A minibinder against HisF

A phenylalanine on one helix of the target stands out at this site, surrounded by side chains from the binder's helices and strands. The target is bacterial HisF, a subunit of imidazole glycerol phosphate synthase, and the sequence used may cover only part of it. Nothing here has been measured: the structures and all effects on binding are computed predictions.

Target sequence: MSVNTAAVLNPDLLSKASAMFGSVHVVAAIDAKKQEDGRYAVYINGGRKKTNLNAVDWAKKCEELGAGEILLTSMDRDGKKSGFDLELTKSVSQAVSIPVTASGGAGSIKDFYDVLTEGYADAALAASLFHFHELDITELKRALRDKGIAVNI

Starting binder: DYRLAFRRIASAALDFLKNTPVSGALASDVRRILEKYGSKISNARPEDEKQVIKDMISELRTLFRKNGYAFLVSEADDGGAEFQIERAIHKEN

Predicted starting complex, target first:
Amino acid sequence: MSVNTAAVLNPDLLSKASAMFGSVHVVAAIDAKKQEDGRYAVYINGGRKKTNLNAVDWAKKCEELGAGEILLTSMDRDGKKSGFDLELTKSVSQAVSIPVTASGGAGSIKDFYDVLTEGYADAALAASLFHFHELDITELKRALRDKGIAVNI
Amino acid sequence: DYRLAFRRIASAALDFLKNTPVSGALASDVRRILEKYGSKISNARPEDEKQVIKDMISELRTLFRKNGYAFLVSEADDGGAEFQIERAIHKEN
């Protein structure tokens, strides 16, 4: 079961979770893929089903429904070490006032720097298996702080 | 049902510890929090259960963020919530 599928099919579930646990804690997960026209569509069912929802508009709706954070996954970058989707992440981050966590595409310290600055993300997922094998989390935090990004230790 | 929420949180946190190599300090702190709130939810009056769960989530979220993890609360298709823990880098407020 995909976390984002339930909210797309029944948006009231986001409102109910927000009321139950507090909005600051509730994450709306959004899987997005770039279309031929350059806009981003929301996908559900683990990326197997395209919806008619625009990713930016859906993020704004999730905030309205009471989500306290967006977990934004770029399907175009997921599983690749080519960097986070900066266009997608910037577009969503600038459309909402709640924190955005970027996912998909992490491959280097530079990728994290870029998404946290040019992408305007508040956080970025480090794939645990990938990171555990290829990148030391402590080294990543130090490098980001050396470049002027205040990150939690 | 807030007691079900407690059980789901505890299950997610313990599964994380089982499947993820973490420091002894983090593992100890997670178990301490689960014991603390397990006692609190057992002793809570029904009208206080919501606040107990909110406090537990806040404390776990703070602990995980300091250790490079996101503690994620999202909707489940059965009308409840799912809880996940993922490695993440967070900017300071």

That phenylalanine is target F21. The binder also pairs its first strand with the target backbone at V27, and its second at A124 and A126. Each variant is made from the template, meaning the best design so far, and compared with it.

We begin with S74F in the binder's first strand, where serine only grazes target V3 and V27. The variant ranks far better and becomes the template. Phenylalanine packs against target V3, V27, A29 and L71, probably burying a hydrophobic patch that serine leaves uncovered. This apparently outweighs the loss of binder R61's polar contacts and of binder F83's contact with target F21.

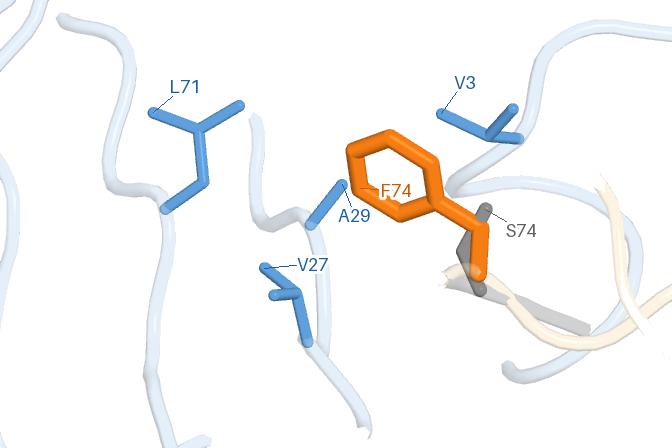
S74F beside target V3, V27, A29 and L71, with the old side chain gray, the new one orange and target residues blue. In every panel, a dashed line is a polar contact in that particular model; some don't hold up in repeat predictions, and the text doesn't count them.

On the same strand, L72F replaces a leucine resting on target V27. It is predicted to be tolerated without benefit, so leucine stays. The ring reaches target L71 and L125 as well, and binder R61 gains polar contacts. Extra contacts do not necessarily improve a design.

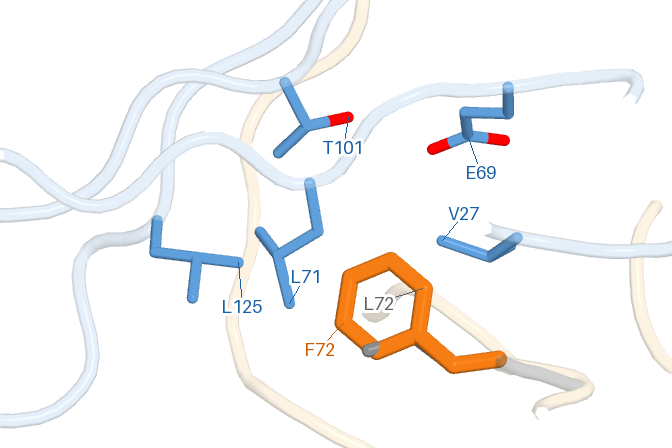
L72F with target V27, E69, L71, T101 and L125.

The next variant combines D77L and I89T. Binder D77, in a loop, brushes target M1, A6 and L13. Binder I89, in the second strand, pairs with the backbone of target A124 and sits against I137, L140, K141 and V151. The pair underperforms badly in silico and is dropped. No reliable bound arrangement emerges. A smaller, polar threonine plausibly suits that hydrophobic pocket poorly, but the replacement at 77 may also contribute.

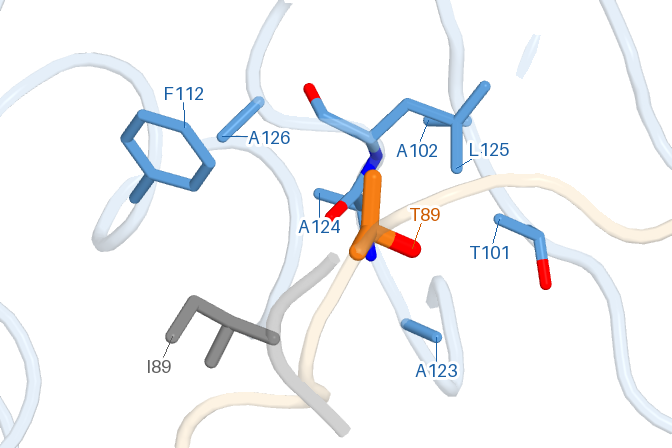
I89T, with the variant laid onto the earlier design's pose, near target F112, A123, A124, L125 and A126.

R87P alters a second-strand residue whose backbone hydrogen-bonds to that of target A126. The ranking hardly moves, and the template keeps arginine. The bond survives, presumably because it uses the binder's carbonyl oxygen, which proline still offers despite lacking an amide hydrogen.

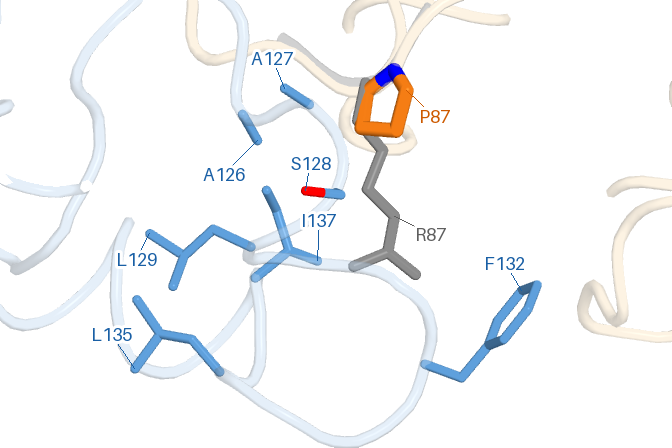
R87P near target A126, A127, F132 and I137.

F74I exchanges the ring lying on target V3, V27, A29 and L71 for a branched aliphatic side chain. It ranks far worse, and phenylalanine remains. Isoleucine reaches only target V3, and contacts gained by binder R61 and V73 do not compensate. Hydrophobicity alone seems insufficient without the reach to span the patch.

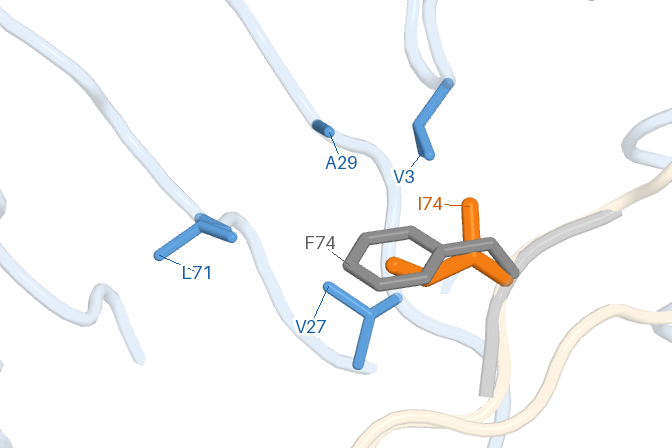
F74I with target V3, V27, A29 and L71.

In the binder's first helix, Y2I replaces a tyrosine that leans on target M20 and hydrogen-bonds to its backbone. The replacement is predicted to be damaging and is not kept. Isoleucine still touches M20, but its side chain cannot make the bond, and binder K50 loses its own to the backbone of target A19. These losses probably outweigh new contacts from binder K54 and R61.

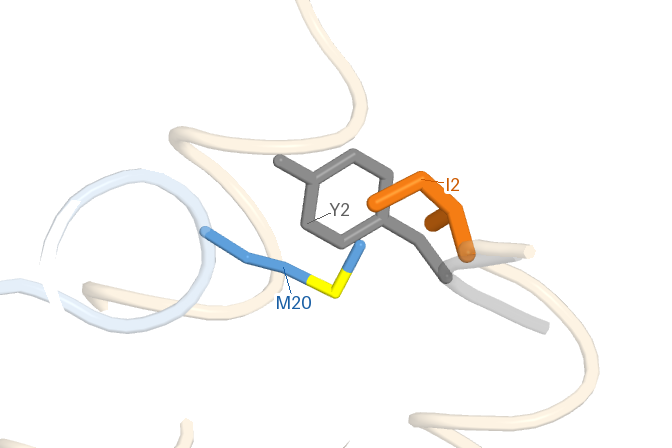
Y2I beside target M20.

V73N and D77I come together. Binder V73 touches target H25 and pairs with the backbone of V27, while binder D77 lies at the fringe of target M1, A6 and L13. This variant ranks far worse and is set aside. It cannot be placed confidently on the target. Asparagine favors strands less than valine and may disturb the pairing, though its effect cannot be separated from that of D77I.

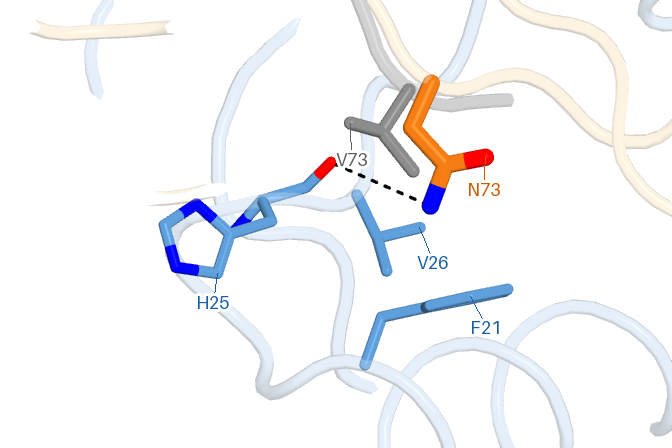
V73N near target F21, H25 and V26.

F74V puts valine in place of the ring covering target V3, V27, A29 and L71. It is predicted to be severely damaging, so the template is unchanged. There is no trustworthy pose to inspect, but the result fits those for serine and isoleucine: smaller side chains probably cannot cover this patch.

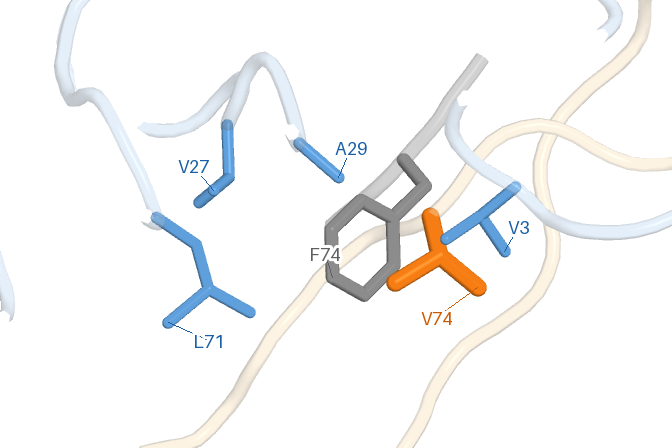
F74V, with the variant laid onto the earlier design's pose, beside target V3, V27, A29 and L71.

G68D and D77E both change binder loops. The glycine makes only glancing contact with target I137 and K141, as the aspartate does with target M1, A6 and L13. The variant outperforms the template in silico, and both replacements are carried forward. Binder D68 now packs against target I137 and K141 and forms a salt bridge with the lysine, while binder E77 rests on target M1. The charge pairing is a plausible reason, although neither replacement is tested alone. The gain comes despite lost contacts from binder R65, I89 and H90 to target E69, V151 and N152, respectively.

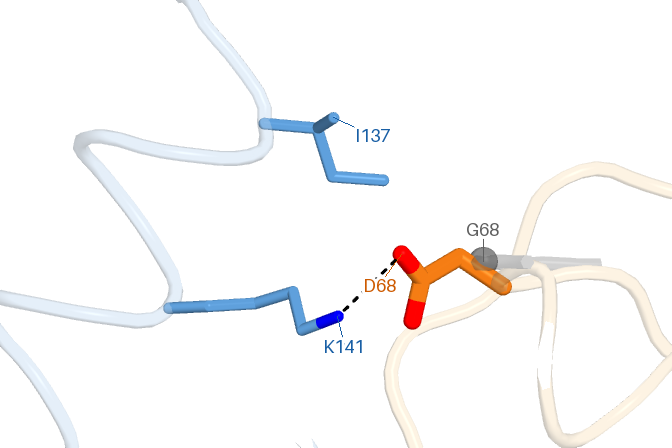
G68D beside target I137 and K141.

R61I, in the binder's third helix, replaces an arginine that lies against target H25 and forms a salt bridge with E69. The two designs rank about equally, and arginine is retained. Isoleucine keeps the H25 contact without the bridge, and binder L72 loses contact with target V27. The bridge, which comes and goes among variants, seems to contribute little.

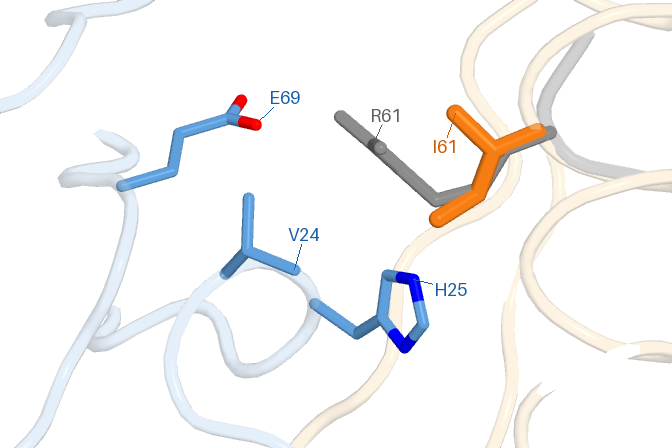
R61I with target V24, H25 and E69.

G79W adds a large ring in the second strand, where glycine skims target L13, K16 and M20. It underperforms in silico, so glycine stays. Tryptophan merely grazes M20, and binder V73 loses contact with target H25, although binder R61 gains a hydrogen bond there. The bulk may shift the binder without finding a pocket.

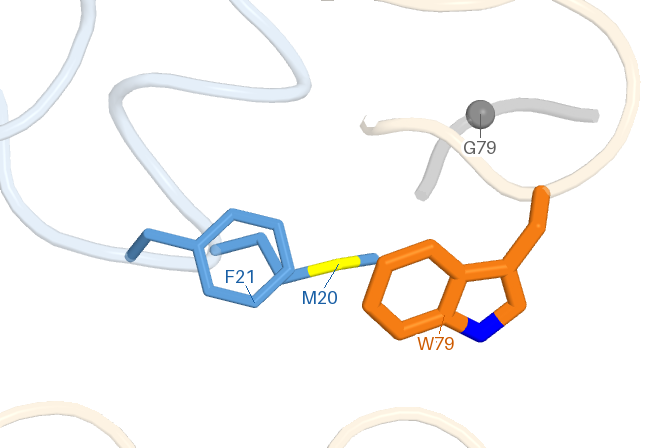
G79W, with the old binder laid onto the new pose, near target M20 and F21.

N93V changes the binder's C-terminal residue, which has no stable contact with the target. The predicted effect is neutral, and the replacement is not adopted. Valine finds no lasting partner either, which probably explains the indifference.

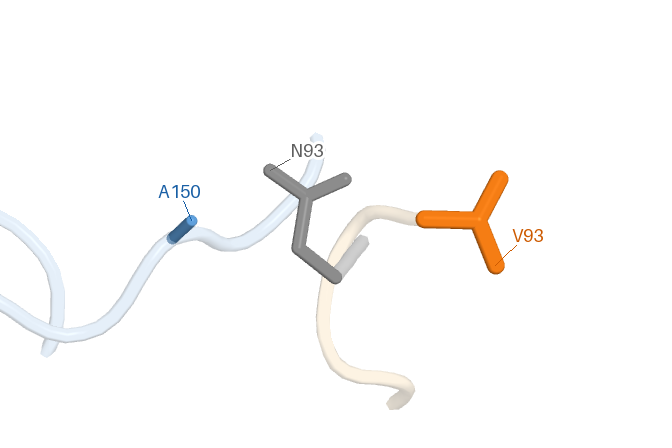
N93V near target A150.

H90V replaces a second-strand histidine that sits against target A123. This variant ranks worse and is discarded. Valine touches the same alanine, so the contacts do not explain the difference.

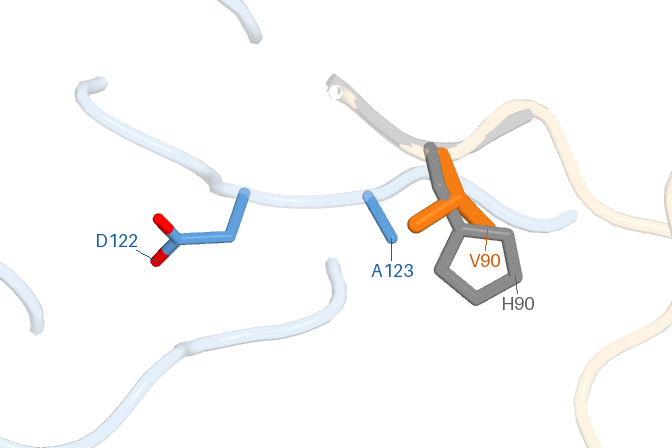
H90V beside target D122 and A123.

In the first strand, E75P replaces a glutamate that contacts target A7, L13 and L14 and hydrogen-bonds to the backbone of A7. It is predicted to be advantageous and joins the template. Proline gives up A7 but keeps both leucines, and binder R61 gains a hydrogen bond to target H25. A compact, uncharged ring may suit these hydrophobic neighbors better, and it may also steady the backbone beside binder F74.

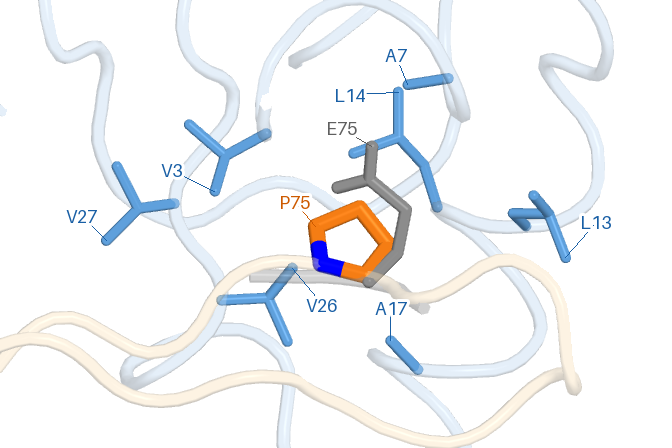
E75P among target V3, A7, L13, L14 and A17.

I53W enlarges a third-helix residue that rests on target F21. The variant underperforms in silico, leaving isoleucine in place. Tryptophan still touches F21, but binder K54 and I57 no longer do, and binder R61 loses its bond to the backbone of target V24. The large ring probably pushes the helix away, a cost that new second-strand contacts do not repay.

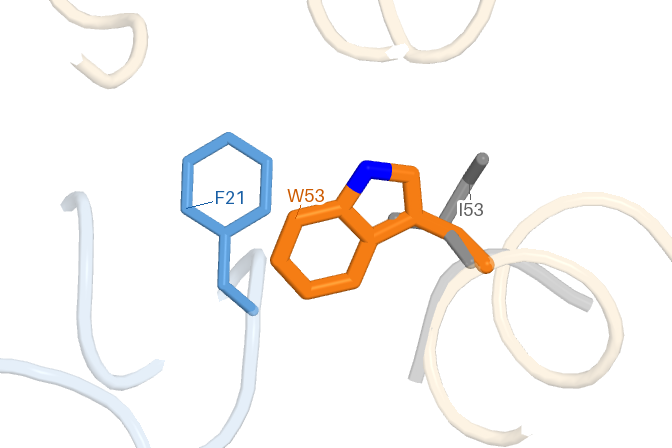
I53W beside target F21.

The best design overall carries G68D, S74F, E75P and D77E. It ranks far better than the start, and its interface is predicted with confidence.

Final binder: DYRLAFRRIASAALDFLKNTPVSGALASDVRRILEKYGSKISNARPEDEKQVIKDMISELRTLFRKNDYAFLVFPAEDGGAEFQIERAIHKEN

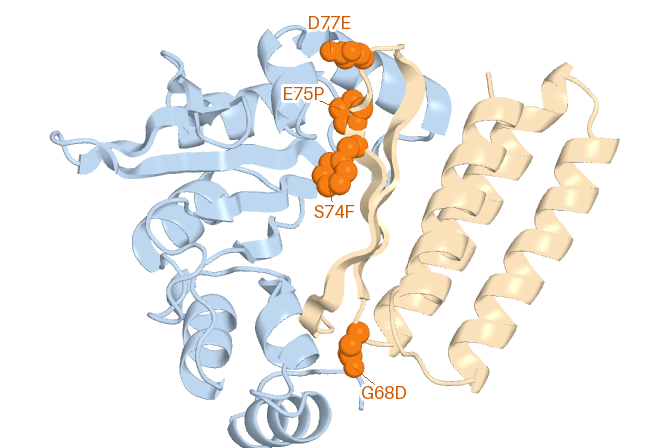
The final complex, with the target pale blue, the binder pale orange and side chains that differ from the start as orange spheres.

Against this target, the predictions most clearly favor a large aromatic side chain at binder position 74, where phenylalanine spans target V3, V27, A29 and L71. They also favor proline at 75 against the target's leucines, and the acidic pair D68 and E77, with D68 facing target K141. The favored design keeps its strand pairing through binder V73, R87 and I89, with I89 in a hydrophobic pocket and histidine at 90. Binder Y2 supplies a hydrogen bond to target M20, while binder I53, K54 and I57 close around target F21.

The predictions argue against smaller side chains at 74, tryptophan at 53 or 79, isoleucine at 2 and valine at 90. They also disfavor a polar residue at 73 or 89 combined with a hydrophobic one at 77, without showing which half of each pair is responsible.